Replacements in a minibinder against an OsmC family peroxiredoxin

The target was an OsmC family peroxiredoxin from Actinomycetota.

Target sequence: MAATATARWEGSLDDGSGTMSTATGLSGAFSKASRFADGAGTNPEELIGAAHAGCFSMYLSLLLSKNGTPPNSIETTAKVSIQVGDSGPTIDKISLSTVVDVDLPAEDINGFAEQAKTDCPVSKALASVESVKLTVTKG

Starting binder sequence: SEYERRFRELEAMGRELAENGPDSELAGEMLKKIFKLRRAVLASDLPEAERQRLLRAIARFMNKNWDRIEEAKEEAAAASQ

Computed backbone of the complex, before any changes:
Amino acid sequence: MAATATARWEGSLDDGSGTMSTATGLSGAFSKASRFADGAGTNPEELIGAAHAGCFSMYLSLLLSKNGTPPNSIETTAKVSIQVGDSGPTIDKISLSTVVDVDLPAEDINGFAEQAKTDCPVSKALASVESVKLTVTKG
Amino acid sequence: SEYERRFRELEAMGRELAENGPDSELAGEMLKKIFKLRRAVLASDLPEAERQRLLRAIARFMNKNWDRIEEAKEEAAAASQ
């Protein structure tokens, strides 16, 4: 099974703009300003963050459910950082923050959440990101 | 509005965290209130422009306070070892 996404870019980096869309109807405009400044629109880092937060949450729900303690809710935000260095721009850090409402002690929640950070498919696809941090809050 | 009052409460909590140093309980409560307010705004019948304005304000607030919240949670974890 595969998912499809498309991007169209028009013009130069400095003066141009583009759109990103998915086959299922998510779409957003993007530009140099929306990625590297305060311009309106989305950017690639935001979509990576949404994918990571979503995958992490689904995987954590799987682990908690297998333990016999399905969660009432999991709410995750991803902050995706891009750095411009000598070799060009690199996504070098992702910070995940999750609030988990489940009938387990915080220590046990932390263990499952760390496993989800390691094992979820999007985390594996992003293995080259130098730093991935996780903070866990019991809801 | 009720949503703006709750947002100002969050801003006060953010100032408290900035002024008093790492506090993992305050950081955790801030996170829960951020998410609860965001869910309420998403579920609201506010005009679309106002809903988007509030969602962006919440996102900017969370981003502005991210490092402090993260530090407070990390320091509490280190202290418990």

All structures and changes in binding described here were computed, and none was measured.

The first mutant carried Met62→Tyr in the binder's third helix and, relative to the starting design, was predicted to bind worse. Met62 had rested against Thr77 on a target strand. The mutant could not be placed reliably on the target, so it was only an inference that the bulkier, stiffer ring fitted poorly among its neighbours. The starting design remained the incumbent.

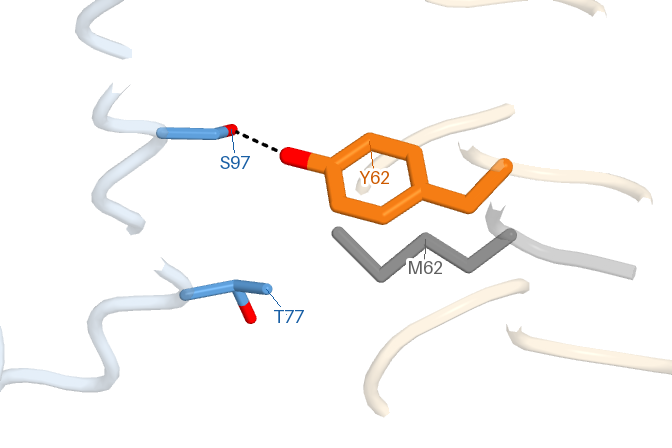
Met62→Tyr beside target Thr77 and Ser97, with the old side chain in gray, the new one in orange and target residues in blue. The close-ups each come from a single predicted structure, whose polar contacts are dashed; the text counts only contacts that most of the models share.

Trp66→Arg, also in the third helix, was predicted to reduce affinity compared with the incumbent. The tryptophan had lain across target strand residues Thr77, Lys79, Ser95 and Ser97. No dependable complex emerged for arginine, which plausibly suffered from giving up a broad ring and bringing positive charge near target Lys79. Trp66 stayed.

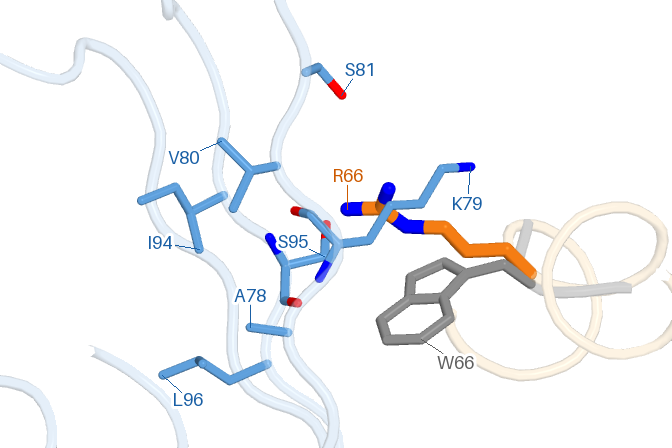
Trp66→Arg, laid onto the earlier design's pose, near target residues including Lys79 and Ser95.

In the binder's second helix, Leu31→Gln reduced modelled binding. Leucine had only grazed target Ser97, Val99 and Thr137, and the mutant's position was uncertain, so contacts explained little. A polar amide may have been ill suited to a partly sheltered site. The replacement was dropped.

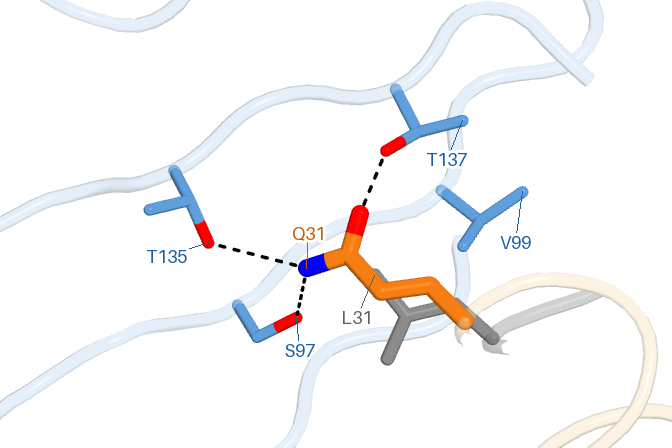
Leu31→Gln with target Ser97, Val99, Thr135 and Thr137.

Trp66→Tyr appeared in the predictions to have little effect on binding. Tyrosine kept the packing against target Thr77, Lys79, Ser95 and Ser97, and added hydrogen bonds to the backbone of Ser95 and Ser97 and to the Ser97 side chain. These may have offset the smaller ring, but with no clear gain the incumbent kept tryptophan.

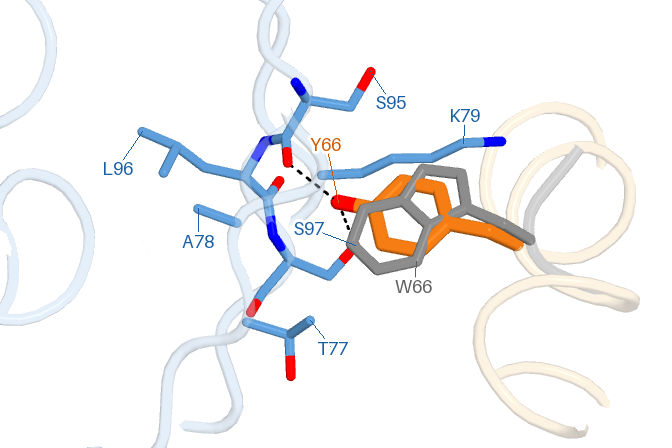
Trp66→Tyr among target residues including Thr77, Lys79, Ser95 and Ser97.

For Asn63→Thr, in the third helix, computed affinity was similar to the incumbent's. Asparagine had made only glancing contact with target Lys79, so there was perhaps little to lose in exchanging one small polar residue for another. The mutant's own contacts could not be established, and it was not carried forward.

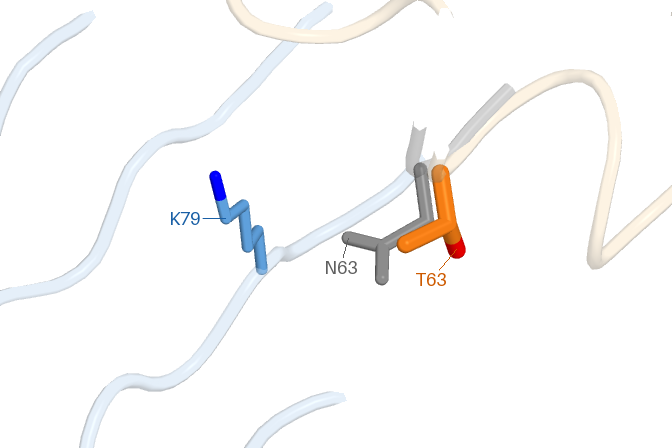
Asn63→Thr beside target Lys79.

The Asn63→Met mutant was predicted to bind more tightly than the incumbent. Methionine packed against target Lys79, which asparagine had scarcely reached. Lysine has a long hydrocarbon stem below its charged tip, and a flexible nonpolar side chain lying along it could account for the gain. This mutant became the incumbent.

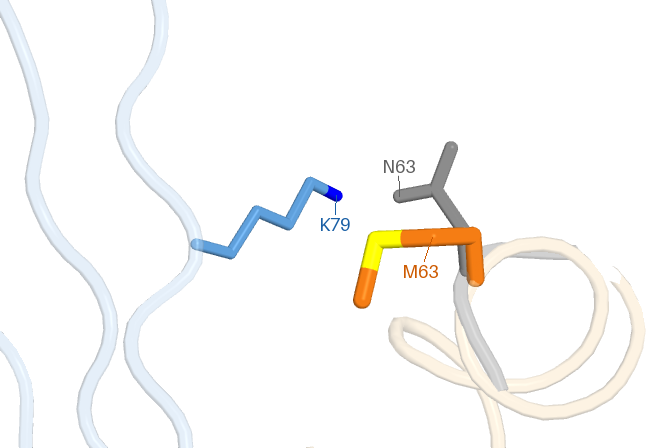
Asn63→Met beside target Lys79.

The next mutant combined Lys32→Arg and Phe35→Val in the second helix with Glu70→Leu in the third, and was expected to bind worse than the new incumbent. Lys32 had packed against target loop residue Gly139, and Phe35 against target Glu75 and Val99. Glu70 had hydrogen-bonded to target Ser95, touched Thr135 and formed a salt bridge with Lys133. Leucine could supply neither polar interaction, but with simultaneous changes and no trustworthy complex, no one replacement could be blamed. None was kept.

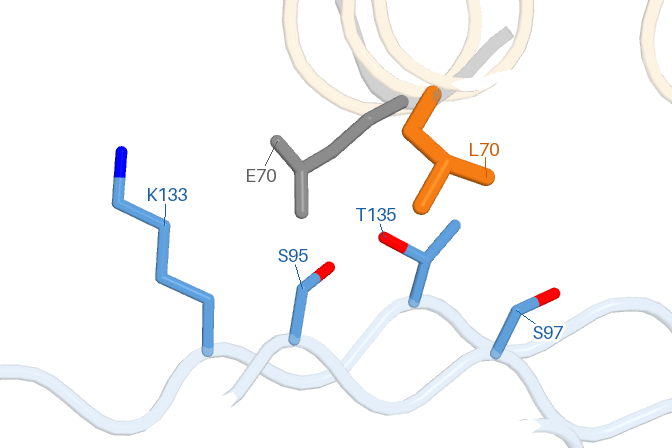
Glu70→Leu with target Ser95, Ser97, Lys133 and Thr135.

Asp67→Ala, in the third helix, was predicted to reduce affinity greatly compared with the incumbent. Aspartate had formed a salt bridge with target Lys79, which a methyl group cannot do. Although the mutant's binding geometry was unresolved, the result suggested that negative charge here mattered to a target face bearing several lysines. Asp67 was retained.

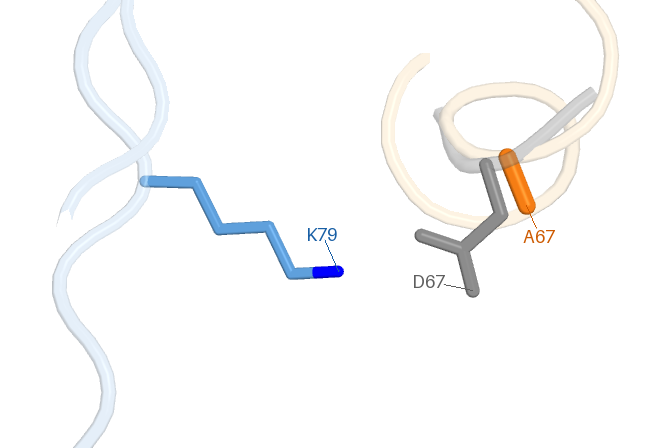
Asp67→Ala beside target Lys79.

Together, Lys32→Arg, Phe35→Glu and Asp67→Arg sharply reduced modelled binding. Phe35 had lain against target Glu75 and Asp67 had paired with target Lys79, so their replacements would put acid beside acid and base beside base. Repulsion was a reasonable inference, but no reliable structure supported it, and the effect of Arg32 near target Gly139 could not be separated. The incumbent stood.

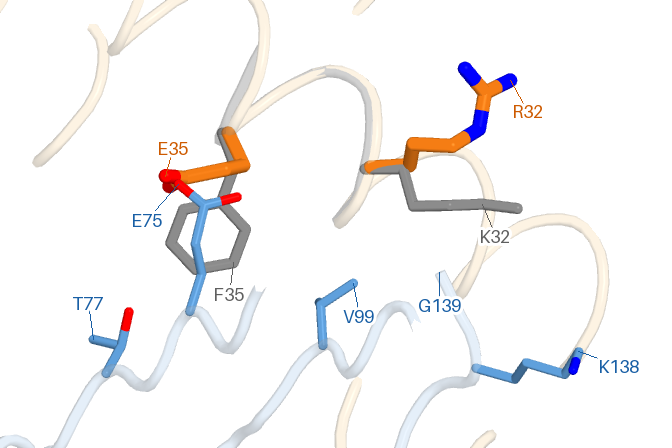
Phe35→Glu and Lys32→Arg, laid onto the earlier design's pose, with target Glu75, Thr77, Val99, Lys138 and Gly139.

Lys32→Gln, Arg39→Leu and Lys73→Thr appeared in the predictions to impair binding severely. In the second helix, Lys32 had touched target Gly139 and Arg39 had formed a salt bridge with target Glu75. In the third, Lys73 had packed against target Thr135 and Thr137, hydrogen-bonding to the latter. Shorter, uncharged residues may have forfeited these contacts, though the mutant's placement was doubtful and each replacement's share unknown. All were discarded.

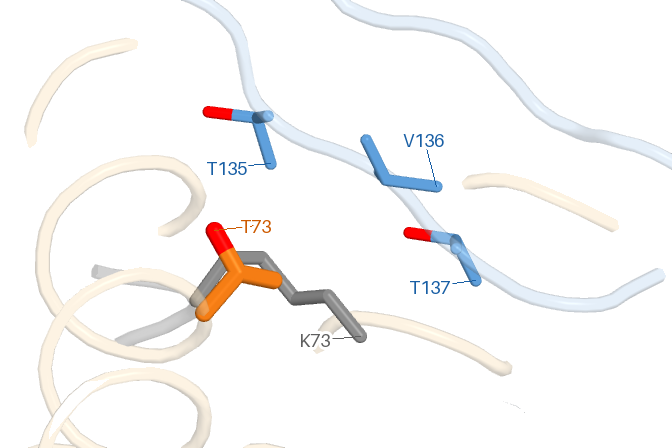
Lys73→Thr with target Thr135, Val136 and Thr137.

For Trp66→Tyr, now made in the binder carrying Met63, computed affinity was lower than the incumbent's. Tryptophan had still covered target Thr77, Lys79, Ser95 and Ser97, but this time the tyrosine mutant had no well-defined position. The same replacement had been neutral alongside Asn63, which suggested that these binder positions, a helical turn apart, influenced each other. The contacts did not show how, and Trp66 stayed.

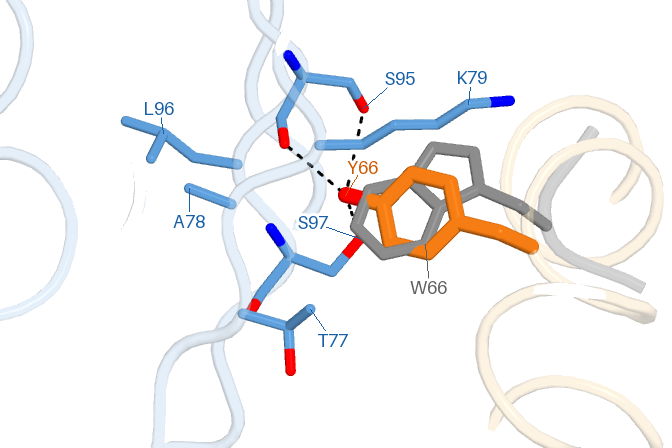
Trp66→Tyr with target Thr77, Ala78, Lys79, Ser95, Leu96 and Ser97.

The mutant with Leu31→Val, Arg39→Glu and Met63→Ala was predicted to bind far less tightly than the incumbent. It shortened a side chain that had skimmed target Ser97, Val99 and Thr137, reversed the charge facing target Glu75, and removed the methionine lying on target Lys79. Any of these could have contributed, and no credible complex was available to distinguish them. It was set aside.

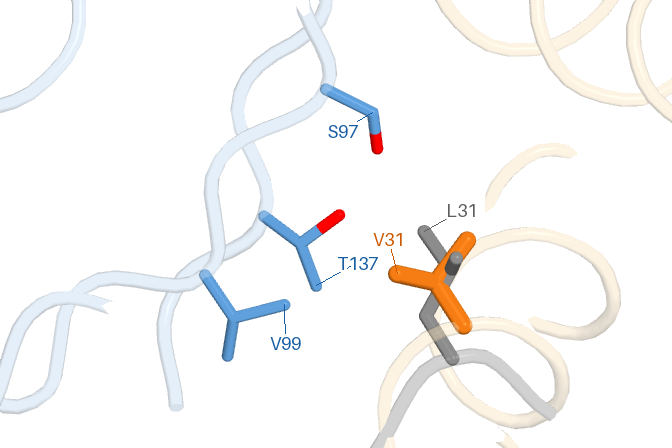
Leu31→Val with target Ser97, Val99 and Thr137.

With Gly28→Asp in the second helix, the binder was expected to bind better than the incumbent. Glycine had hardly met target strand residue Thr137, whereas aspartate packed against it, and binder Lys73 gained a hydrogen bond to the backbone of target Val136. Added contact probably helped, and replacing a flexible glycine may also have steadied the helix. Asp28 joined Met63 in the incumbent.

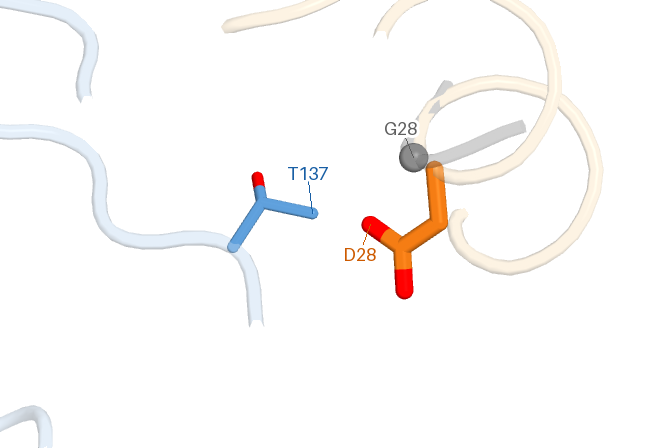
Gly28→Asp beside target Thr137.

Phe35→Asn, compared with that incumbent, was predicted to enhance affinity. Phenylalanine had contacted target Glu75 and Val99, while asparagine kept only Glu75, so the extent of packing did not explain the gain. A small polar amide may have been a better neighbour for the carboxylate than a ring that screened it from water. Asn35 was carried forward.

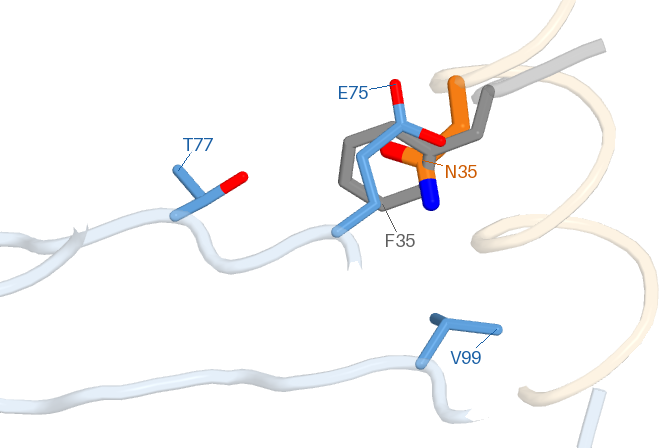
Phe35→Asn with target Glu75, Thr77 and Val99.

In this binder, Met63→Asp, Trp66→Ile and Lys73→His together greatly reduced modelled binding. Asp63 kept the packing against target Lys79 and added a salt bridge to it. Ile66, however, reached only Lys79, where tryptophan had spanned target Thr77 to Lys79 and Ser95 to Ser97. His73 held target Thr135 but lost the hydrogen bonds to Val136 and Thr137.

Elsewhere, binder Asp67 and Glu70 switched their salt bridges from target Lys79 and Lys133, respectively, to target Lys93, and binder Asp28 gained a hydrogen bond to target Thr137. The new polar contacts apparently did not make up for what was lost, and the incumbent was unchanged.

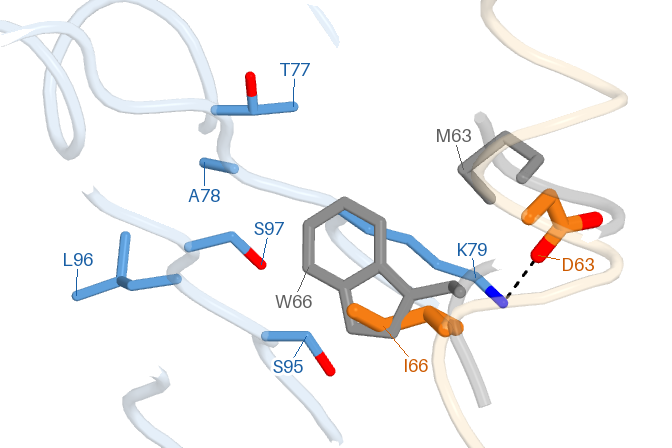
Trp66→Ile and Met63→Asp among target residues including Thr77, Lys79, Ser95 and Ser97.

Met62→Tyr, tried on the incumbent carrying Asp28, Asn35 and Met63, appeared in the predictions to impair binding severely. Tyrosine preserved the contact with target Thr77 and added a hydrogen bond to target Ser97, while binder Trp66 lost touch with target Ala78. These small changes did not explain so large a decline, although two bulky rings a turn apart might have competed for the same surface. The mutant was dropped.

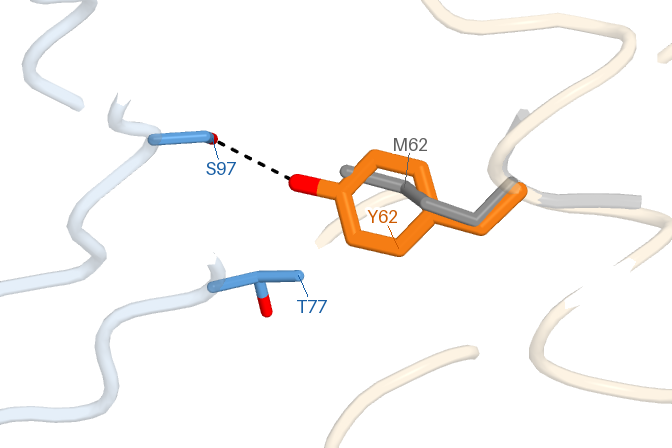
Met62→Tyr with target Thr77 and Ser97.

For the combination of Met62→Tyr, Trp66→Ile and Lys73→His, computed affinity was higher than the incumbent's. Tyr62 packed against target Thr77 and Ser97, hydrogen-bonding to the backbone of the first and the side chain of the second. Ile66 only brushed the surface that tryptophan had covered, and His73 kept just target Thr135. Binder Asp28 gained a hydrogen bond to target Thr137, binder Leu31 settled against target Ser97, and the backbone of binder Met63 hydrogen-bonded to target Lys79. The salt bridges from Asp67 to target Lys79 and from Glu70 to target Lys133 were lost.

Tyr62 had fared poorly both times it sat beside Trp66, so the smaller isoleucine may have given it room to lie against the strands. Ile66 and His73 had themselves been part of a much poorer mutant with Asp63 and no Tyr62. The credit therefore went to the combination, which became the incumbent.

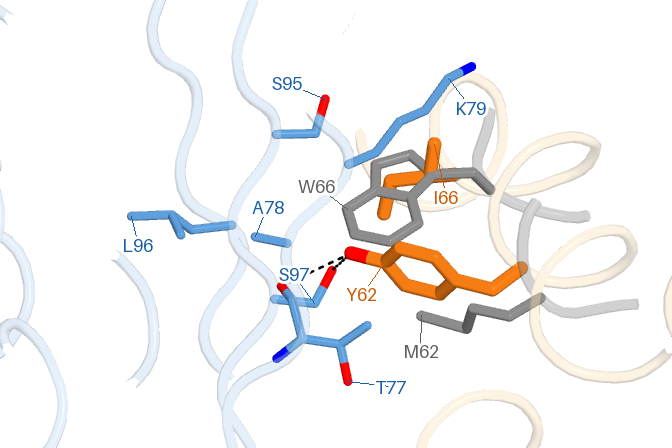
Trp66→Ile and Met62→Tyr among target residues including Thr77, Lys79, Ser95 and Ser97.

The Asn20→Gly mutant, altered in the first helix, was predicted to bind about as tightly as the incumbent. Neither residue made lasting contact with the target, consistent with a position outside the interface. Asn20 was left in place.

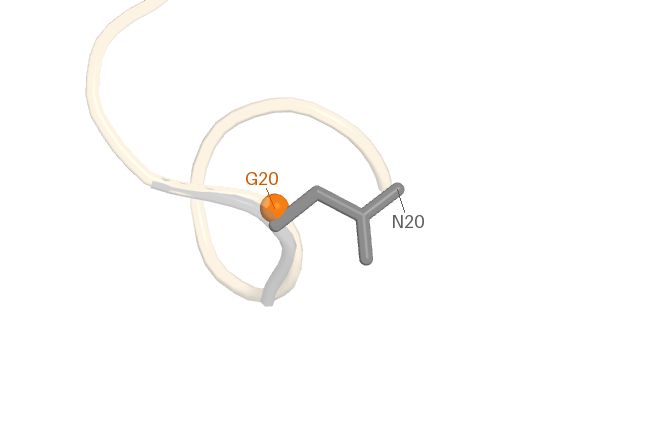
Asn20→Gly, with no target residue close enough to be drawn.

With Leu31→Phe, the binder was expected to bind worse than the incumbent. Both side chains packed against target Ser97, so the contacts gave no explanation. Taken with the earlier glutamine result, this suggested that the site suited leucine's shape as well as its nonpolar character. Leu31 stayed.

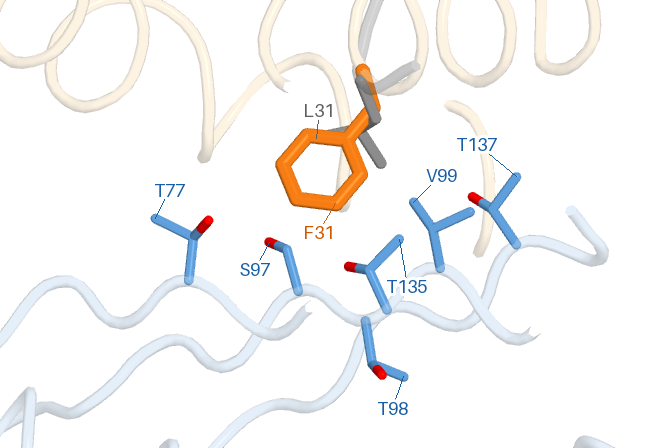
Leu31→Phe among target residues including Ser97, Val99 and Thr137.

The best design overall carried Gly28→Asp, Phe35→Asn, Met62→Tyr, Asn63→Met, Trp66→Ile and Lys73→His. It was predicted to bind far better than the starting design, and its interface was modelled with confidence.

Final binder sequence: SEYERRFRELEAMGRELAENGPDSELADEMLKKINKLRRAVLASDLPEAERQRLLRAIARFYMKNIDRIEEAHEEAAAASQ

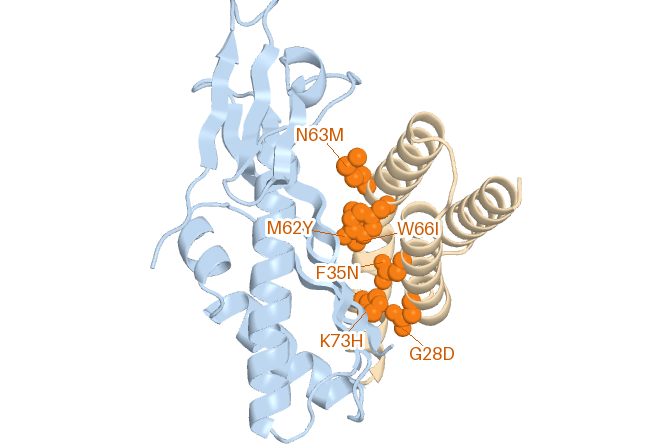
The whole final complex, with the target in pale blue, the binder in pale orange and side chains that differ from the start as orange spheres.

The predictions favored a binder whose second and third helices covered the target's strands, with close packing in the middle and complementary charges around it. Over target Thr77 and Ser97 they favored a single large aromatic residue, either Trp66 beside Met62 or, better, Tyr62 accompanied by Ile66 and His73. Nearby, they preferred a long nonpolar methionine at binder position 63 against target Lys79, leucine at 31 against target Ser97, aspartate at 28 to reach target Thr137, and a small neutral amide at 35 beside target Glu75.

Around that centre, the final model paired binder Arg38 and Arg39 with target Glu75, binder Asp67 with target Lys93, and binder Glu74 with target Lys133, while binder Glu70 hydrogen-bonded to target Ser95. Binder Lys32 and Arg56 reached the target backbone at Lys138 and Asp38, respectively. Of these charged residues only Asp67 was replaced on its own, and an acid there seemed worth keeping even though its lysine partner changed.

The predictions disfavored Tyr62 alongside Trp66, arginine at 66, alanine at 67, and glutamine or phenylalanine at 31, as well as the combinations that removed or reversed the charge at binder positions 39, 67 or 70. Added hydrogen bonds or salt bridges did not reliably raise predicted affinity, and positions 62, 63 and 66 were best judged together, since the same replacement fared differently as the residues around it changed.